The target is the mannosyl-D-glycerate transport/metabolism system repressor MngR from Lactobacillales.

Target sequence: MKYKIERPLYQQIALKLAQQVADGTYEEGTKLHARSTLAQSFGVSAETTRKAVQVLDDLGIMESYHGSGTLVASKEKAQIYVRQFKDKETIENMRNNLLKSVDRQQKEWQNFGELLNELVAHTRQSYDLNSFLPYELEITEQAQHLDRTIADLNIWQATGATIVGLMHKEKMLVSPGPYVKIGKNDLIYFVGNEYSLQRMRDFFYK

Starting minibinder sequence: NSISENASDEEILKVIEYQKGMYPAIRIFLEYFPDELLKELLSRLQKDKDNMTDFKKAMIKIVEDILEKNAQ

All structures and binding effects are computed rather than measured, and may be mistaken.

With the starting design as the reference, the first mutant changes binder Glu5 to Asp and Ala7 to Trp. Both loop residues form backbone hydrogen bonds with target Arg95, and Glu5 also lies against target Lys2 and Tyr3. Predicted binding is flat, and the reference stays. Trp7 keeps its bond and reaches target Leu99, Val102 and Tyr179, while Asp5 only grazes Tyr3, so gains and losses may cancel.

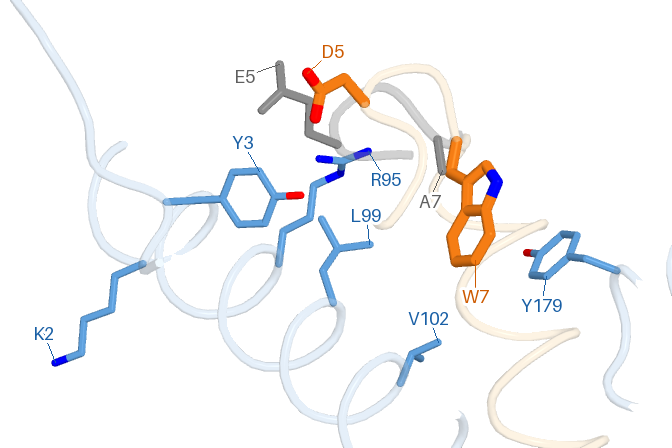
Ala7 to Trp and Glu5 to Asp near target Tyr3, Arg95 and Leu99, with old side chains gray, new ones orange and target residues blue. Throughout, dashed lines are the polar contacts of just the one model drawn; only those that persist from model to model count as bonds in the text.

In helix 1, binder Phe29, which contacts target Leu133 and Val164, changes to Tyr. In helix 2, Glu36, hydrogen-bonded to target Tyr127, changes to Ser. Modelled binding stays level, and neither is kept. Tyr29 only brushes Val164 and Ser36 has no stable partner, suggesting that the original contacts contribute little.

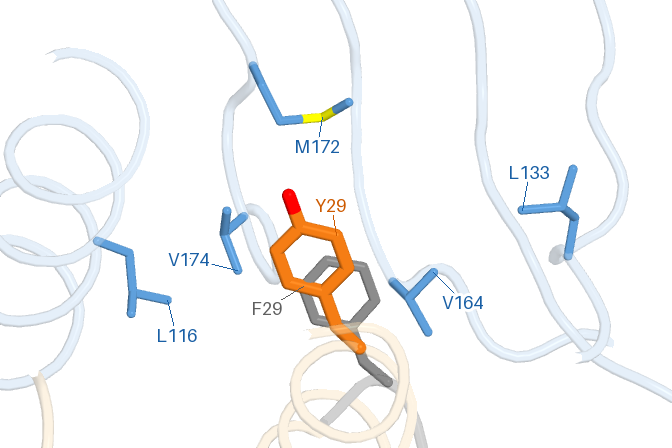
Phe29 to Tyr near target Leu133 and Val164.

Next come binder Ser4 to Asn, in the loop skirting target Leu99, and Ile16 to Val, where helix 1 meets target Val102. The mutant is predicted to bind as tightly as the reference, which stands. Asn4 remains peripheral, and the shorter Val16 only grazes target Leu98 and Val102, apparently at little cost.

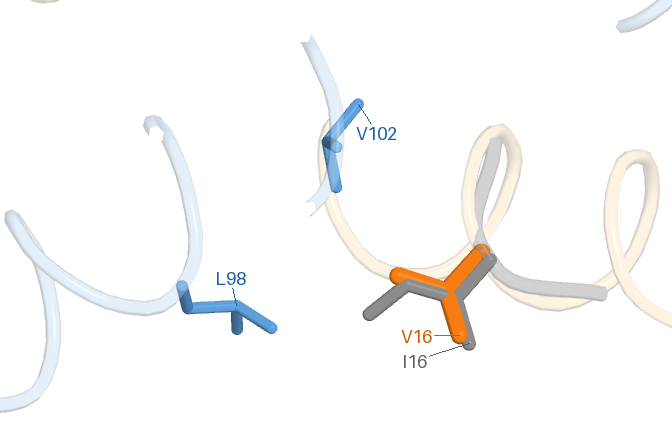
Ile16 to Val beside target Leu98 and Val102.

Binder Tyr18 to Phe is paired with Phe55 to Tyr. Tyr18 lies along target Pro176, Gly177 and Pro178 and hydrogen-bonds to the Pro176 backbone, while Phe55, in helix 3, contacts target Glu108, Trp109 and Phe112. With these substitutions, the target is expected to be held more weakly, and both are dropped. The rings keep their partners, but the hydrogen bond disappears and binder Leu45 leaves Phe112. Either removing a bonded hydroxyl or adding one beside aromatic target residues could be responsible.

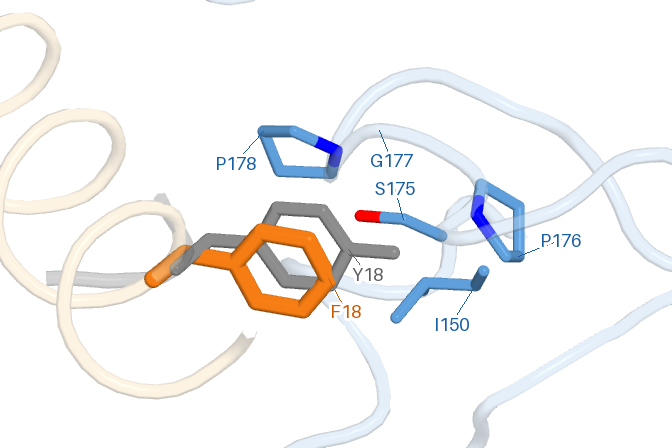
Tyr18 to Phe beside target Pro176, Gly177 and Pro178.

A triple mutant changes binder Asn1 to Ser, Ala25 to Val and Leu41 to Lys. Asn1 grazes target Gln106, and Ala25 grazes target Thr162 and Val164. Leu41, in helix 2, sits among target Phe112, Leu115, Leu116 and Leu119. The mutant is probably far looser than the reference, by prediction, and is discarded. No reliable binding geometry emerges, so new contacts cannot be assigned. The cost of burying a charge among nonpolar side chains makes Lys41 the likeliest cause, although it is not tested alone.

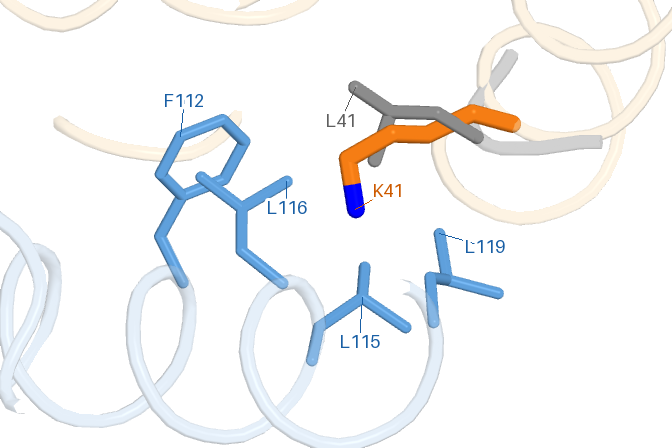
Leu41 to Lys, laid onto the reference pose, among target Phe112, Leu115, Leu116 and Leu119.

Two substitutions in binder helix 1 follow, Gln19 to Phe and Gly21 to Ile. Gln19 contacts target Val102 and Gln105 and hydrogen-bonds to the Val102 backbone, whereas Gly21 has no stable partner. The pair appears to improve computed binding, and this mutant becomes the reference. Phe19 gives up the bond but extends to target Gln106, Trp109 and Pro178, and Ile21 reaches target Trp156 and Thr162. Binder Lys14 also gains a salt bridge to target Asp152. Greater burial of nonpolar surface plausibly explains the gain, though the two contributions are not separated.

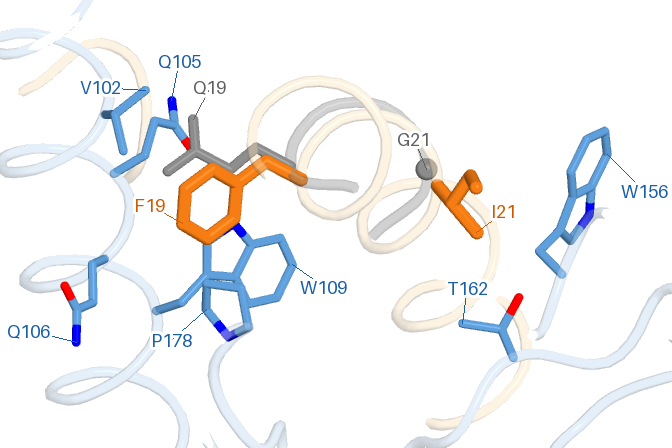
Gln19 to Phe and Gly21 to Ile with target Val102, Trp109, Trp156 and Thr162.

Binder Asn6, a loop residue just touching target Arg95, changes to Phe. Val15, which contacts target Val102, Pro178 and Tyr179 from helix 1, changes to Leu. Predicted binding is up, and both enter the reference. Phe6 has no steady contact and Leu15 retains only Val102, so their own contacts do not explain the result. The binder shifts, however, bringing its Glu17 against target Met172 and its Ile21 against target Pro134, which may be a better fit.

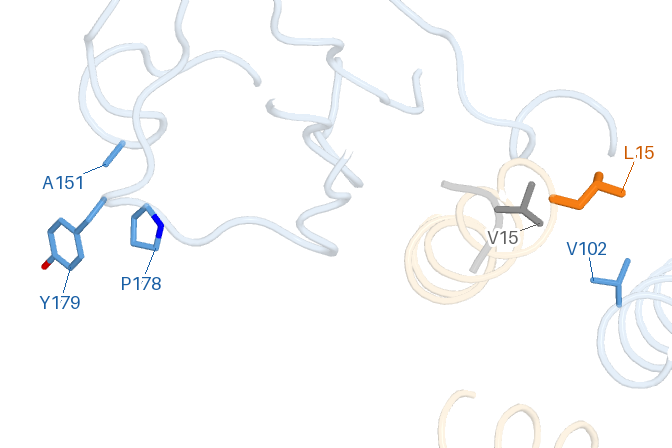
Val15 to Leu near target Val102, Pro178 and Tyr179.

The next mutant combines binder Tyr23 to His, against target Trp109, with Leu41 to Met, in the patch formed by target Phe112, Leu115, Leu116 and Leu119. Computed binding stays level, leaving the reference unchanged. His23 still meets Trp109, and Met41 keeps every partner except Leu115. Unlike lysine, methionine is nonpolar, which probably lets it stand in for leucine.

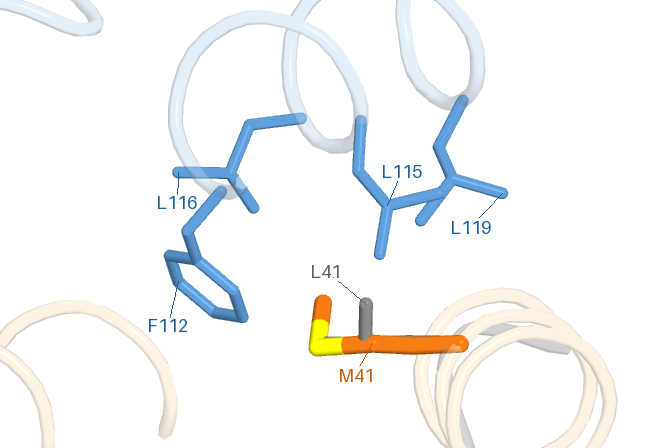
Leu41 to Met among target Phe112, Leu115, Leu116 and Leu119.

Binder Phe19 to Arg accompanies Met22 to Tyr. Phe19 covers target Val102, Gln105, Gln106 and Trp109, and Met22 contacts target Trp109, Phe132 and Leu133. The modelled complex is much less tight than the reference, and the mutant is set aside. Arg19 trades its packing for hydrogen bonds to target Ser101 and Gln105, while Tyr22 meets Gln105 and Trp109 but leaves Phe132 and Leu133. Binder Ile16 and Tyr23 also lose their packing. A charge and a bulky ring may together disrupt the seating of helix 1.

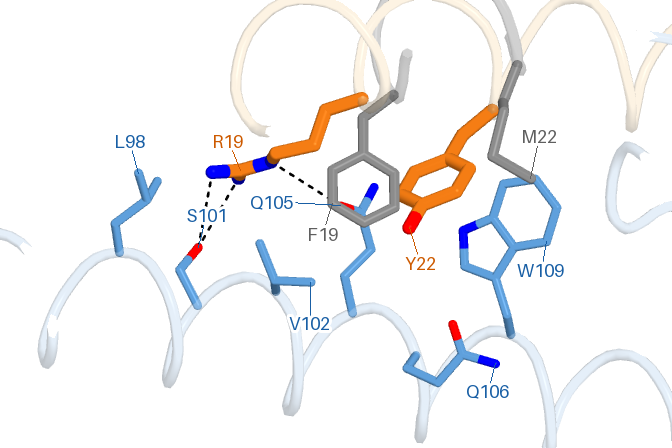
Phe19 to Arg and Met22 to Tyr near target Ser101, Gln105 and Trp109, with the old binder laid onto the new pose.

Binder helix 1 next receives Glu17 to Gln, Phe29 to Val and Tyr32 to Leu. On the target, Glu17 contacts Met172, Phe29 contacts Asp128, Leu129 and Phe132, and Tyr32 grazes Tyr127. The target is expected to be held equally tightly, so none is adopted. Gln17 adds target Met167 and hydrogen bonds to the backbone of target Glu170 and Met172. Val29 retains only Phe132, and Leu32 stays marginal. Binder Phe33 picks up Leu129, perhaps compensating for the lost ring.

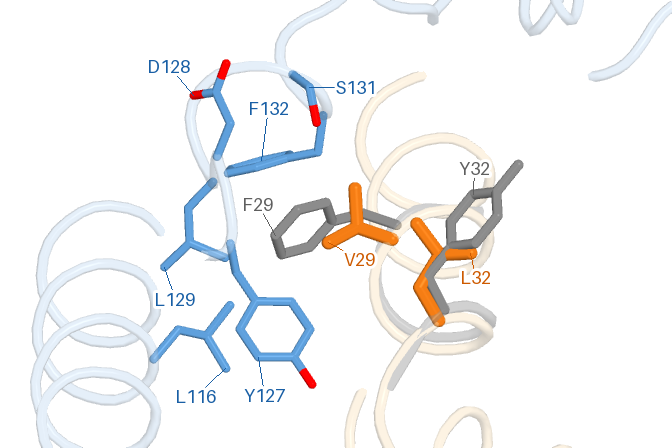
Phe29 to Val and Tyr32 to Leu near target Tyr127, Leu129 and Phe132.

Binder Phe6, which lacks a stable partner, changes to Ile, and Ile16, resting on target Leu98 and Val102, changes to Leu. The prediction is probably indistinguishable from that for the reference, which is retained. Ile6 is likewise unengaged and Leu16 keeps both partners, consistent with a site that accepts several aliphatic shapes.

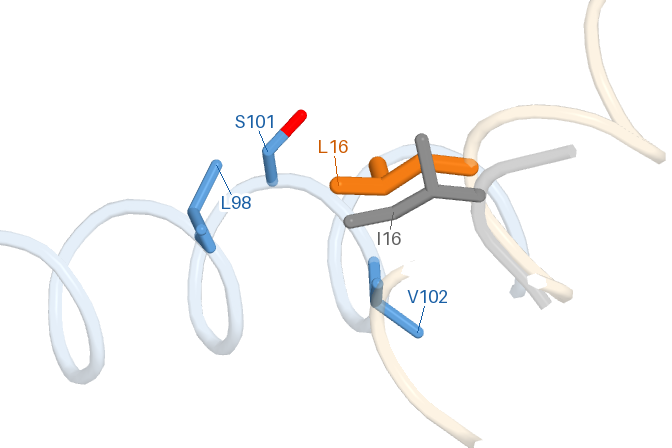
Ile16 to Leu beside target Leu98 and Val102.

Binder Pro24 to Ala is combined with Phe55 to Leu. Pro24, in helix 1, lies on target Val164 and Val174, and Phe55 on target Glu108, Trp109 and Phe112. These appear to have no effect on modelled binding and are not carried forward. Ala24 keeps only Val164, and binder Thr53 loses its hydrogen bond to Glu108. Leu55 preserves the partners of Phe55, suggesting that aromaticity is dispensable there.

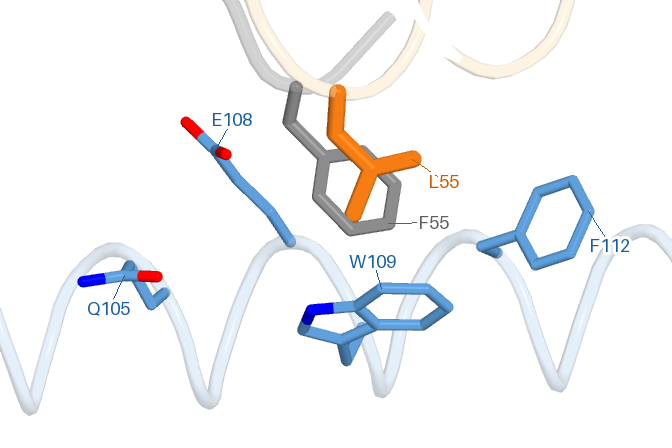
Phe55 to Leu against target Glu108, Trp109 and Phe112.

Another mutant changes binder Asp9 to Lys, Met22 to Ile and Phe55 to Ile. Asp9, in helix 1, forms a salt bridge with target Arg95. Met22 contacts target Trp109, Phe132 and Leu133, and Phe55 contacts target Glu108, Trp109 and Phe112. Predicted binding is sharply down, and the reference stays. Lys9 finds no partner, binder Ala7 loses its backbone bond to Arg95, Ile22 keeps only Trp109, and Ile55 loses Phe112. Charge reversal and the shorter reach of the β-branched side chains could each contribute.

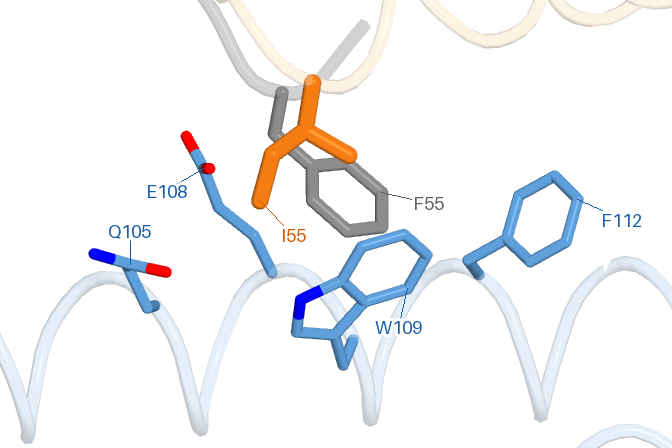
Phe55 to Ile near target Glu108, Trp109 and Phe112.

Binder Phe19, spanning target Val102, Gln105, Gln106 and Trp109, reverts to Gln, while Phe29, on target Asp128, Leu129 and Phe132, changes to Tyr. Computed binding stays level, and both phenylalanines are retained. Gln19 packs less widely but regains its bond to the Val102 backbone, and Tyr29 adds target Leu116. These gains may offset the lost packing, so a ring at position 19 does not seem essential.

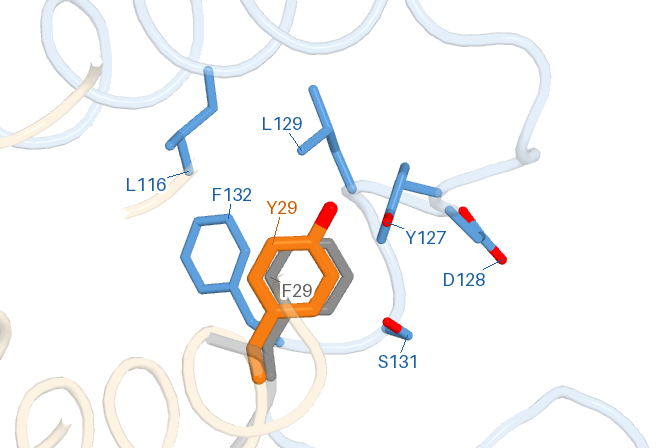
Phe29 to Tyr near target Leu116, Asp128, Leu129 and Phe132.

Binder Phe6 to Asn and Ile21 to Gly, both reversions, come with Ile26 to Val in helix 1. Phe6 has no steady contact, Ile21 sits among target Pro134, Val164, Met172 and Tyr189, and Ile26 meets target Trp109, Phe112 and Phe132. The complex is predicted to be far less tight than the reference, and all three are rejected. The binder shifts, with Asn6 grazing target Arg95, Gly21 losing all stable contacts and Val26 losing Phe132. Emptying the hydrophobic site around position 21 is the most plausible cause, though it is not isolated.

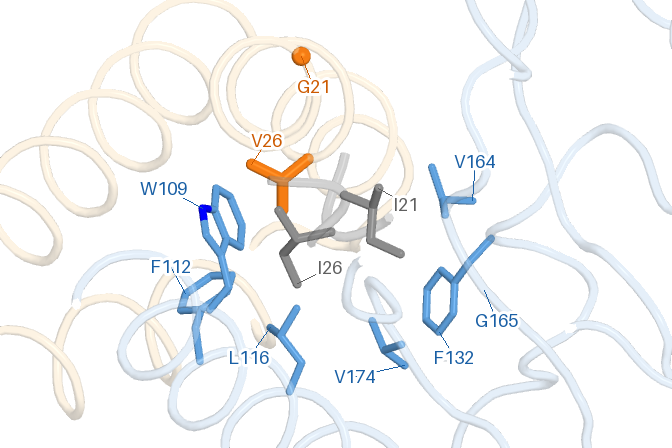
Ile26 to Val and Ile21 to Gly near target Trp109, Phe112, Phe132 and Val164.

Binder Ile3 changes to Phe, Leu15 to Glu and Glu17 to Met. Ile3, in the N-terminal loop, and Leu15 both touch target Val102, and Glu17 touches target Met172. With this set, the target is expected to be held more tightly, and the mutant becomes the reference. Phe3 has no stable partner, Glu15 still meets Val102, and Met17 contacts target Met167 as well as Met172. Binder Lys14 gains a salt bridge to target Glu136, and binder Tyr18 a hydrogen bond to the backbone of target Pro134. Replacing an acid with a nonpolar chain beside these methionines and target Glu170 may help, but credit belongs to the set.

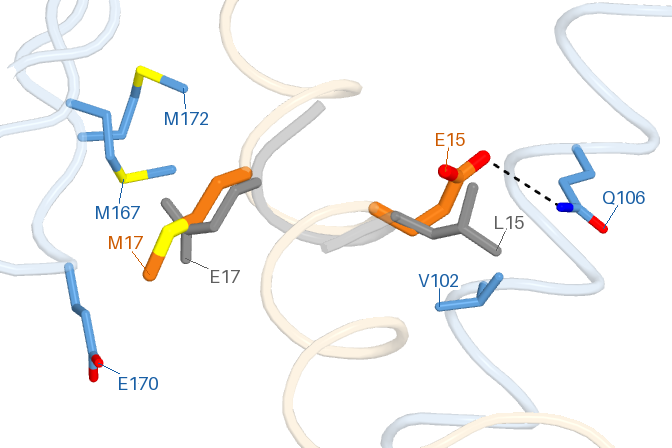
Glu17 to Met and Leu15 to Glu near target Val102, Met167, Glu170 and Met172.

Binder Met17 to Glu and Phe19 to Gln are joined by Met59 to Ala in helix 3. On the target, Met17 contacts Met167 and Met172, Phe19 contacts Val102, Gln105, Gln106 and Trp109, and Met59 contacts Trp109 and Phe112. The modelled mutant is probably looser than the reference, which stands. Glu17 loses Met167, Gln19 exchanges packing for its Val102 backbone bond, and Ala59 scarcely reaches Phe112. Binder Tyr18 also loses its bond to target Pro134. Because Gln19 was tolerated earlier alongside Tyr29, positions 17 and 59 are the stronger suspects.

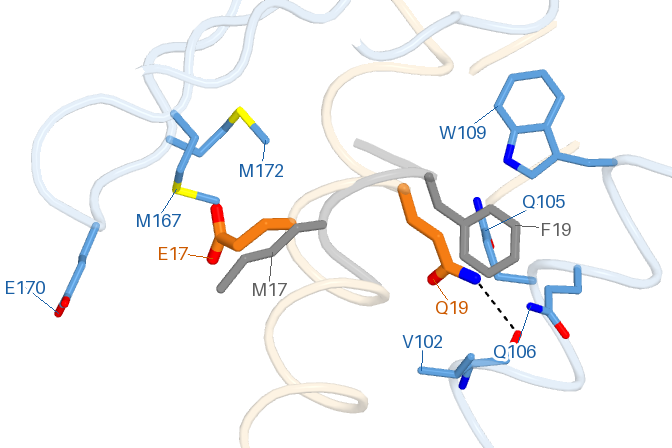
Phe19 to Gln and Met17 to Glu near target Val102, Trp109, Met167 and Met172.

The best design overall carries Ile3 to Phe, Asn6 to Phe, Val15 to Glu, Glu17 to Met, Gln19 to Phe and Gly21 to Ile. It is predicted to bind far better than the starting design, with a confidently modelled interface.

Final binder sequence: NSFSEFASDEEILKEIMYFKIMYPAIRIFLEYFPDELLKELLSRLQKDKDNMTDFKKAMIKIVEDILEKNAQ

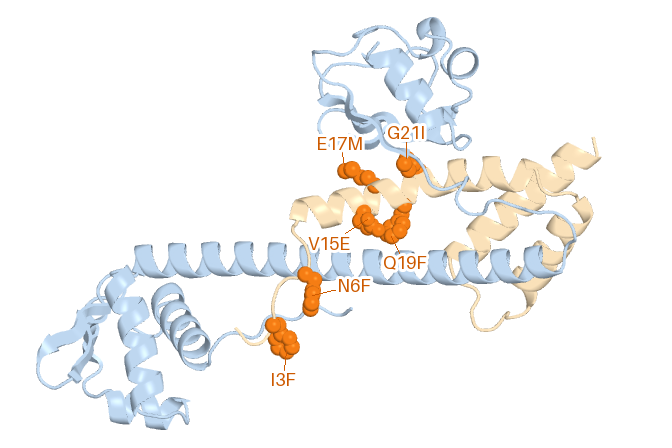
The final complex, with the target pale blue, the binder pale orange and side chains that differ from the start as orange spheres.

The predictions favor a binder that covers two largely hydrophobic target surfaces. On the helical one, binder Phe19, Met22 and Ile26 gather around target Trp109, Phe55 and Met59 cover Trp109 and Phe112, and Leu41 fills the patch formed by Phe112, Leu115, Leu116 and Leu119. The other surface, made of strands and loop, favors a substantial nonpolar side chain such as binder Ile21 among target Pro134, Val164, Met172 and Tyr189, with binder Met17 against target Met167 and Met172. Polar contacts complete the modelled interface, including binder Asp9 with target Arg95, binder Lys14 with target Glu136, and binder Tyr18 with the target backbone.

The models tolerate Leu at binder positions 16 and 55, Gln at 19, His at 23, Val or Tyr at 29 and Met at 41. Because substitutions are made in groups, individual effects remain inferences. With that caveat, the predictions disfavor positive charge at binder positions 9, 19 and 41, loss of the Tyr18 hydroxyl, Tyr or Ile at 22 or 55, and smaller side chains at 21, 26 and 59.